A minibinder against a STAS/SEC14 domain-containing protein

The starting design was a 68-residue minibinder that laid its first and third helices against a mostly helical patch of its target, a STAS/SEC14 domain-containing protein from Flavobacteriaceae. Every structure and change in binding described here was computed, and none was measured at the bench.

The target sequence: MSTTIKLNFCSLEIFKKNKIVIGTVNEGVHLTPELSETIVLTVFKHLGDYPMVYITNRINSYSIDPTLYTNISKIKNIIGFGVVCNKTRKTEISEIEKLFYKNKFKLFETMDNAMFWAIKTLEHNAIRAQIS

The starting binder: HMSEEEIIKQVERIALRGFIKLILSDDDSPESKKIRKVLKAFLKIIKKKSKKYAEMAQIMLDALDKMN

Predicted starting complex, target first:
């Protein structure tokens, strides 16, 4: 089950039990470090610092201030960053995200594949934490 | 006119969607357990019929087995 949070600039669908968040930024938004901090604080309120996966549902056109990536990349409990977009929306932003997030980043054409990846990523992390 | 490959692809998409819904639900009702049984049957068929989707089908089967 999920909780939907509507902010002025985006919507967040939070699957608290599964530790998955799906974020959809509104059409025409310029995403700043201040706006991204609002997302981070909202997610922390619902999930705390447990390992989690964040998925961006990139169905709208928006711009990003790239300085926000330096702060977001320091968040240790986010173990995966997924992006869902169609083939025609591959952008320079996706290449910048790949650079900052490295092996935590993955691009998908469908939300079902992104969700499968998120579930698998969290399961593997839980197994590693138990063994180590 | 769908090829066997296209049919298997559509069956895999349906199975994946069903798997995601089951994992994200917090429902252990008798109806949910019946759906899980049917989904496992489809995943076993996908595993047999498709080398491309077999690993993904096995991952889903293993996860469904842990849901008790």
């Amino acid at each position: 089950m999920s909780t939907t949070i509507k902010l002025n600039f985006c919507s967040l669908e939070i699957f608290k039990k599964n530790k998955i968040v799906i974020g959809t930024v509104n059409e025409g938004v310029h995403l700043t470090p201040e706006l991204s901090e609002t997302i981070v604080l909202t997610v922390f309120k619902h999930l705390g610092d447990y390992p989690m996966v964040y998925i961006t549902n990139r169905i709208n056109s928006y711009s990003i201030d790239p300085t926000l990536y330096t702060n977001i990349s320091k968040i240790k409990n986010i173990i995966g960053f997924g992006v869902v977009c169609n083939k025609t929306r591959k952008t320079e932003i996706s290449e910048i995200e790949k650079l900052f997030y490295k092996n935590k980043f993955k691009l998908f054409e469908t939300m079902d594949n992104a969700m499968f990846w998120a579930i698998k990523t969290l399961e593997h992390n839980a197994i590693r934490a138990q063994i180590s | 006119h769908m090829s066997e490959e296209e049919i298997i692809k559509q069956v895999e998409r349906i199975a994946l969607r069903g798997f995601i819904k089951l994992i994200l639900s917090d429902d252990d009702s008798p109806e949910s357990k019946k759906i899980r049984k049917v989904l496992k049957a489809f995943l076993k068929i996908i595993k047999k019929k498709s080398k491309k989707y077999a690993e993904m089908a096995q991952i889903m089967l293993d996860a469904l087995d842990k849901m008790n």

At the centre sat the target's F116, surrounded by the binder's L16, F19, I20, M56, I59 and M60. Further along the first helix, binder I23 and L24 extended this hydrophobic surface. Around it, binder R17, D26 and K66 formed salt bridges with target D112, K17 and E123, respectively. Each mutant carried a swap in the binder and was compared with the incumbent, the best design up to that point.

The first mutant, M60D, put an aspartate in the third helix, where methionine had rested on the target's F116. On this prediction, the swap would make binding weaker. The mutant could not be placed on the target with confidence, so its contacts were unknown. A short, charged side chain was probably a poor partner for the aromatic ring.

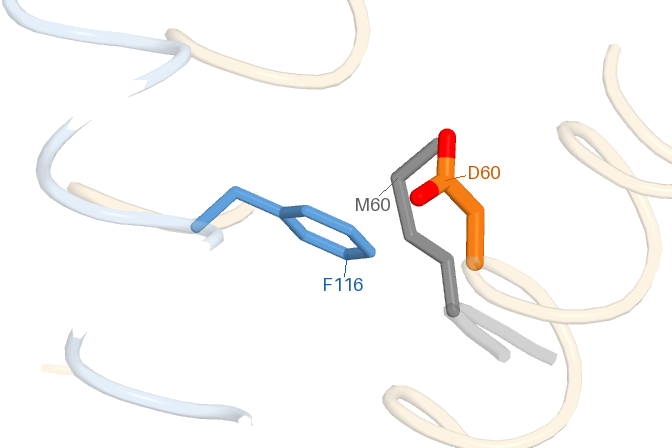
M60D laid onto the incumbent's pose near target F116, with the old side chain gray, the new one orange and the target's residues blue. The close-ups each come from a single predicted structure, whose polar contacts are dashed; the text goes by what most predictions agree on, which may be fewer bonds.

K66Y replaced the third-helix lysine that paired with the target's E123. Against the incumbent, this mutant lost on predicted affinity. No reliable binding mode emerged, but tyrosine has no positive charge to offer a glutamate, and the missing salt bridge was a plausible cause.

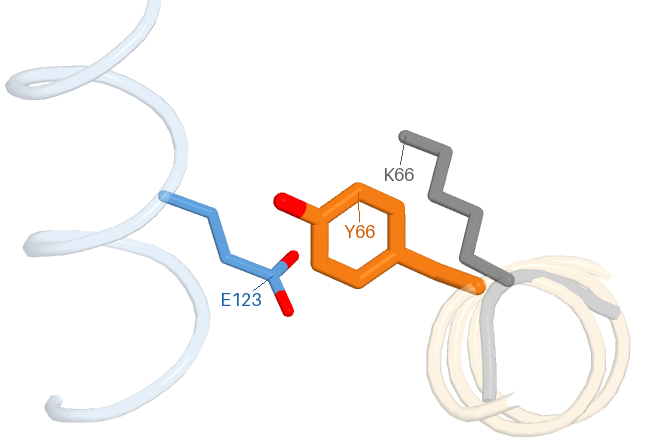
K66Y shown with target E123.

R17E reversed a charge on the first helix, where arginine had lain against the target's D112 in a salt bridge. Incorporating it was expected to reduce affinity. The modelled complex became uncertain, perhaps because an attraction had turned into repulsion between acidic side chains.

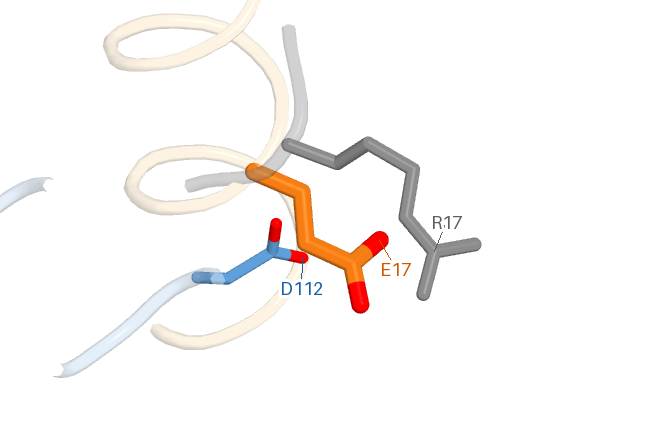
R17E shown with target D112.

L24F changed a leucine near the end of the first helix that nestled against target F15, N18 and M115, while its backbone hydrogen-bonded to that of target M1. The prediction was for weaker binding, and it gave no dependable pose. Phenylalanine is still hydrophobic, so the trouble may have been fitting a larger, flatter side chain there.

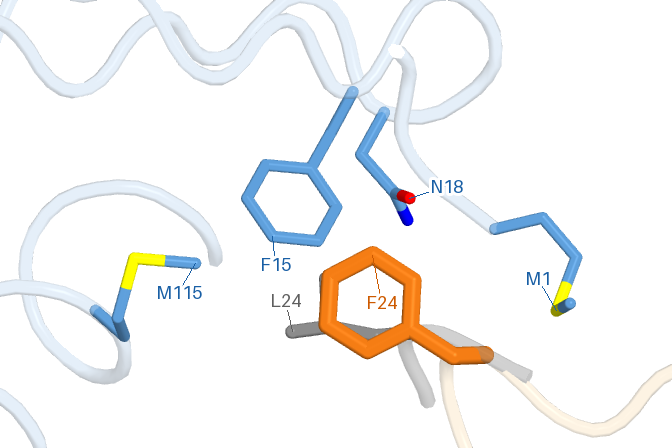
L24F laid onto the incumbent's pose among target M1, F15, N18 and M115.

L16R introduced arginine where a first-helix leucine touched the target's D112, N113 and F116. This mutant fell behind the incumbent in computed affinity, and its position on the target was unresolved. Although arginine could in principle pair with D112, leucine's nonpolar contact with F116 may have been worth more.

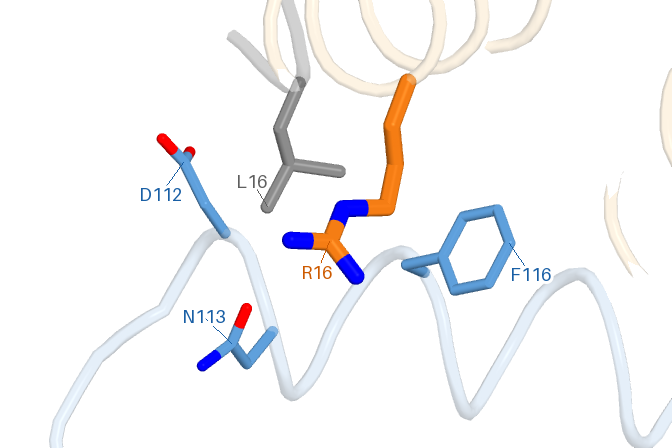
L16R shown with target D112, N113 and F116.

I20L exchanged a first-helix isoleucine, seated against target M115 and F116, for its isomer. The swap was predicted to lower affinity and left no trustworthy contacts to inspect. Since size and hydrophobicity hardly changed, the likely issue was shape: isoleucine branches next to the backbone, and leucine one carbon further out.

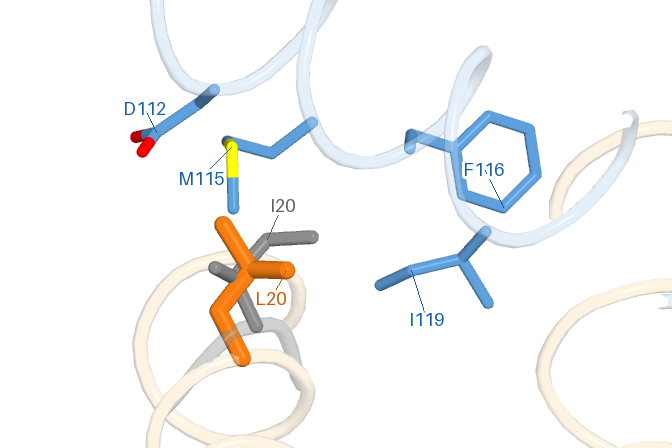
I20L laid onto the incumbent's pose beside target D112, M115, F116 and I119.

L24Q put glutamine in place of the leucine lying against target F15, N18 and M115. As modelled, this would weaken binding. The mutant found no convincing placement. A polar amide would presumably be costly to bury beside phenylalanine and methionine, even with an asparagine nearby as a possible partner.

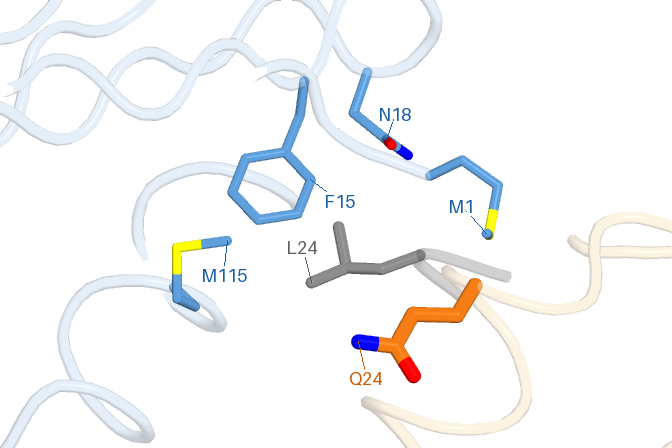
L24Q laid onto the incumbent's pose among target M1, F15, N18 and M115.

L16V shortened the side chain that met target D112, N113 and F116. The mutant lost to the incumbent on predicted affinity, with its pose left in doubt. Valine has less reach than leucine and is less at home in a helix. Taken with the arginine result, this suggested that both shape and nonpolar character mattered here.

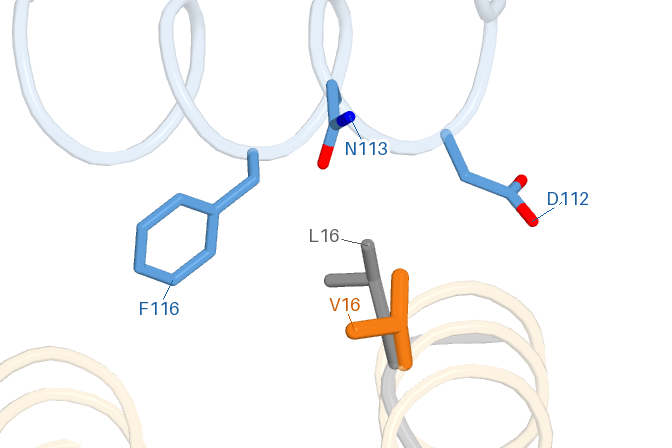
L16V laid onto the incumbent's pose beside target D112, N113 and F116.

I23A trimmed the first-helix isoleucine that leaned on the target's I119. Incorporating it was computed to reduce affinity, so the starting design remained the incumbent. The complex was too uncertain to read, but alanine's methyl group probably could not cover I119 as isoleucine had.

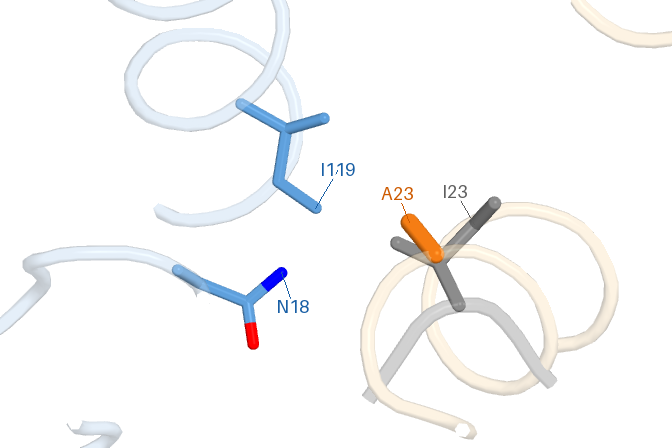
I23A shown with target N18 and I119.

I59F placed an aromatic ring on the third helix, where isoleucine had touched the target's F116. On this prediction, the swap would make binding much stronger. The new phenylalanine kept that contact and also reached target K120 and E123, while binder I20 gained a contact with target D112. The ring probably covered more of the target helix, including the hydrocarbon stems of those charged side chains. This mutant became the incumbent.

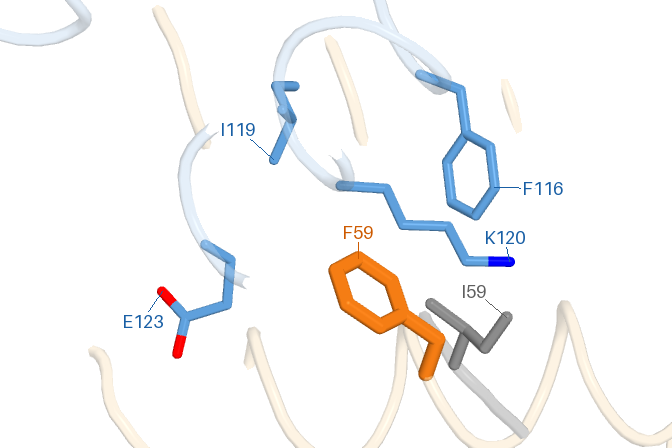
I59F shown with target F116, I119, K120 and E123.

On that background, L24I shifted the branch point of the leucine that met target F15, N18 and M115. Against the new incumbent, the mutant lost on modelled affinity. Isoleucine retained the backbone hydrogen bond to target M1 and the contact with F15, but let go of N18 and M115. Leucine's shape apparently filled this site more completely.

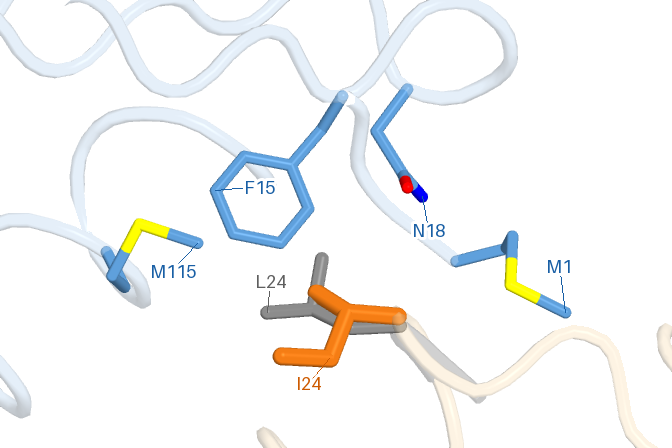
L24I shown with target M1, F15, N18 and M115.

L24D brought a negative charge to the same leucine's place beside target F15, N18 and M115. The swap was expected to reduce affinity sharply, and no credible pose remained. Aspartate branches much as leucine does, but stripping water from a carboxylate in such nonpolar surroundings would likely carry a heavy penalty.

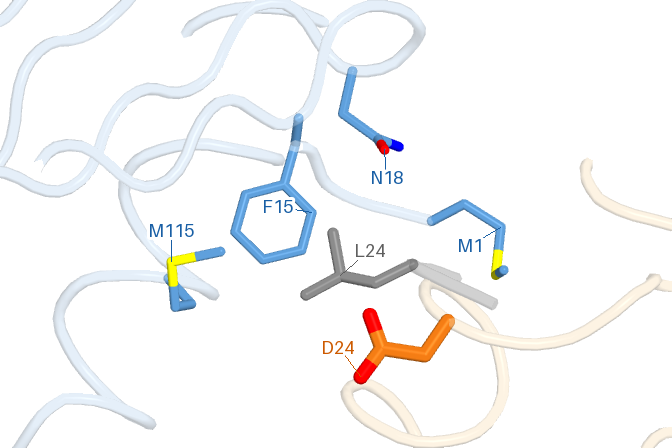
L24D laid onto the incumbent's pose among target M1, F15, N18 and M115.

S25M lengthened a serine at the end of the first helix that only grazed the target's M1. The calculation pointed to weaker binding. Methionine made no lasting contact with the target, so its extra bulk seemed to buy nothing, though the contacts alone did not explain the loss.

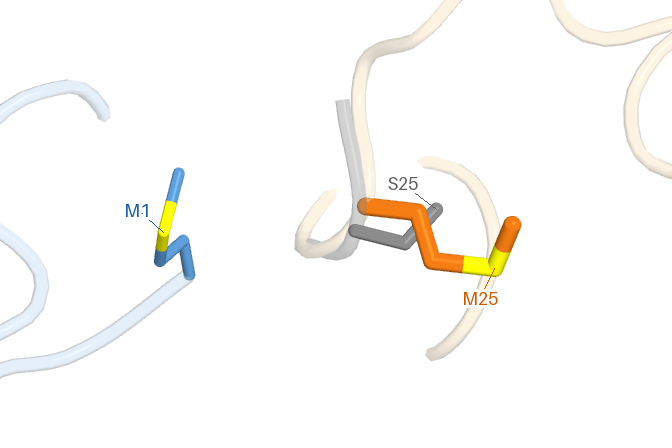
S25M shown with target M1.

D26T altered the loop just beyond, where aspartate lay against the target's K17 and formed a salt bridge with it. This mutant trailed the incumbent in predicted affinity. Threonine merely brushed target M1 and K17, which suggested that the negative charge had helped secure this edge of the interface.

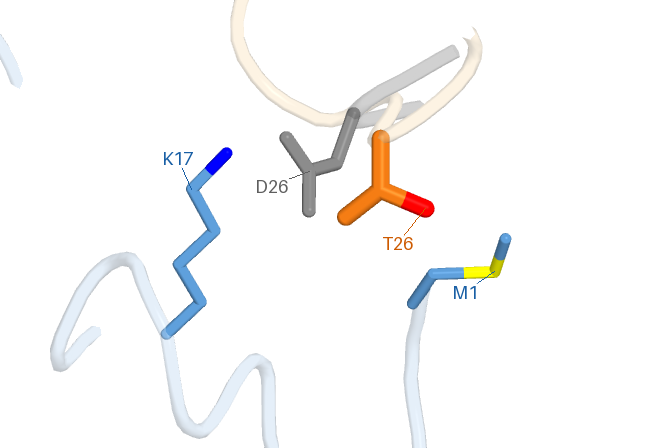
D26T shown with target M1 and K17.

L16E substituted glutamate for the leucine against target D112, N113 and F116. Incorporating it was predicted to cut affinity greatly, and the binding mode could not be established. Like arginine and valine, glutamate probably gave up leucine's fit, and it may also have been repelled by D112.

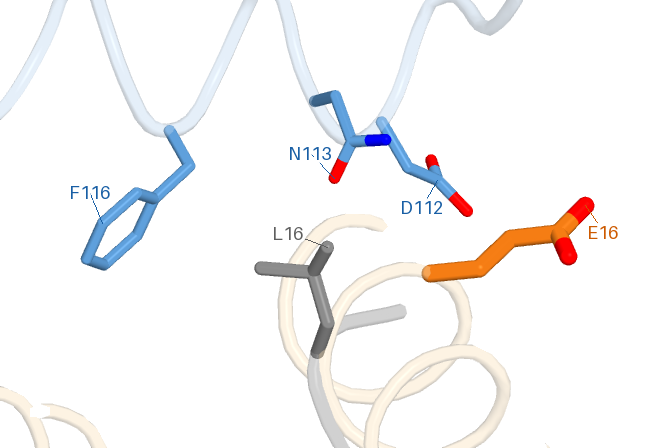
L16E laid onto the incumbent's pose beside target D112, N113 and F116.

A63F enlarged a third-helix alanine that had no consistent contact with the target. As modelled, the swap would make binding stronger. Phenylalanine reached across to target I119 and E123, a helical turn along from binder F59, and probably filled space that alanine had left open. The swap joined I59F in the incumbent.

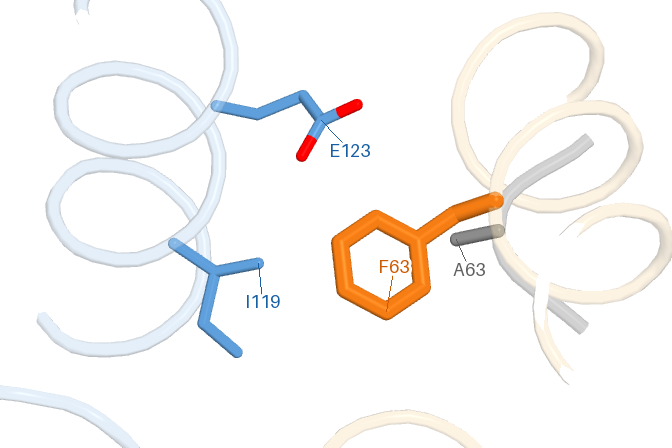
A63F shown with target I119 and E123.

M56R put arginine in place of a third-helix methionine that rested against the target's F116. Against the incumbent, this mutant won on predicted affinity, and the swap was kept. Arginine still lay against F116 and added a hydrogen bond to target N113. Its long stem apparently stood in for methionine while its tip found a polar partner.

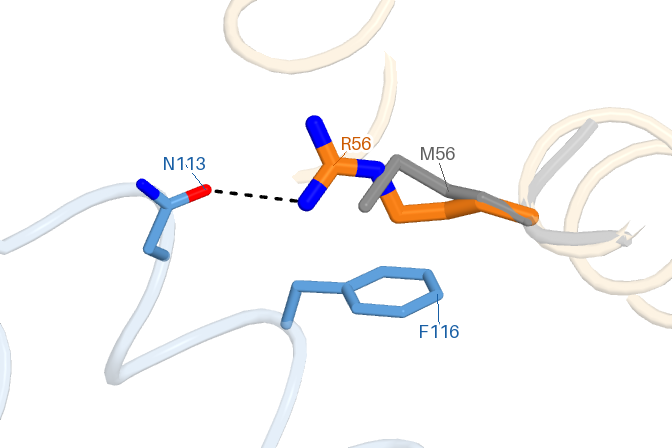
M56R shown with target N113 and F116.

The best design overall therefore combined I59F, A63F and M56R, all on the third helix. It was predicted to bind far better than the starting design, and its interface was modelled with confidence.

The final binder: HMSEEEIIKQVERIALRGFIKLILSDDDSPESKKIRKVLKAFLKIIKKKSKKYAERAQFMLDFLDKMN

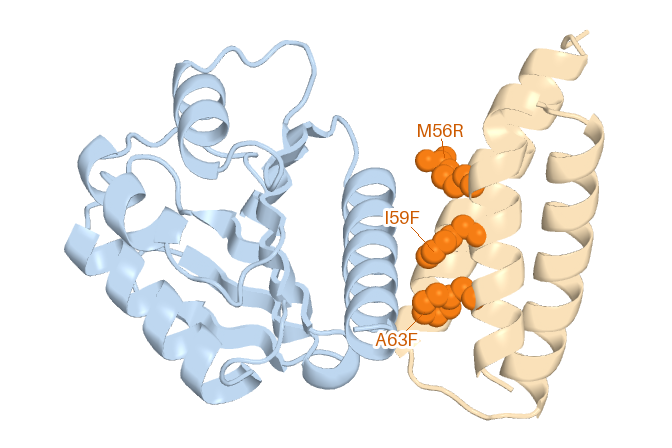
The whole final complex, with the target pale blue, the binder pale orange and the side chains changed by M56R, I59F and A63F as orange spheres.

So what did this target want from a binder? The predictions favored close hydrophobic coverage of its M115, F116 and I119. On the binder's first helix, that meant leucine at 16 and isoleucine at 20 and 23, alongside F19, which was never varied. It also meant leucine at 24, fitted against target F15, N18 and M115. On the third helix, they favored phenylalanine at 59 and 63 to extend the packing toward target K120 and E123, methionine over aspartate at 60, and arginine at 56, which could both lie on target F116 and hydrogen-bond to N113.

Around that core, the predictions favored complementary charges: positive at binder positions 17 and 66, facing target D112 and E123, and negative at 26, facing target K17. They argued against breaking those pairs, putting charge at binder positions 16, 24 or 60, shrinking 23, or adding methionine at 25. Even conservative hydrophobic swaps at 16, 20 and 24 lowered the computed affinity, so along the first helix the exact shape of a side chain appeared to matter as well as its chemistry.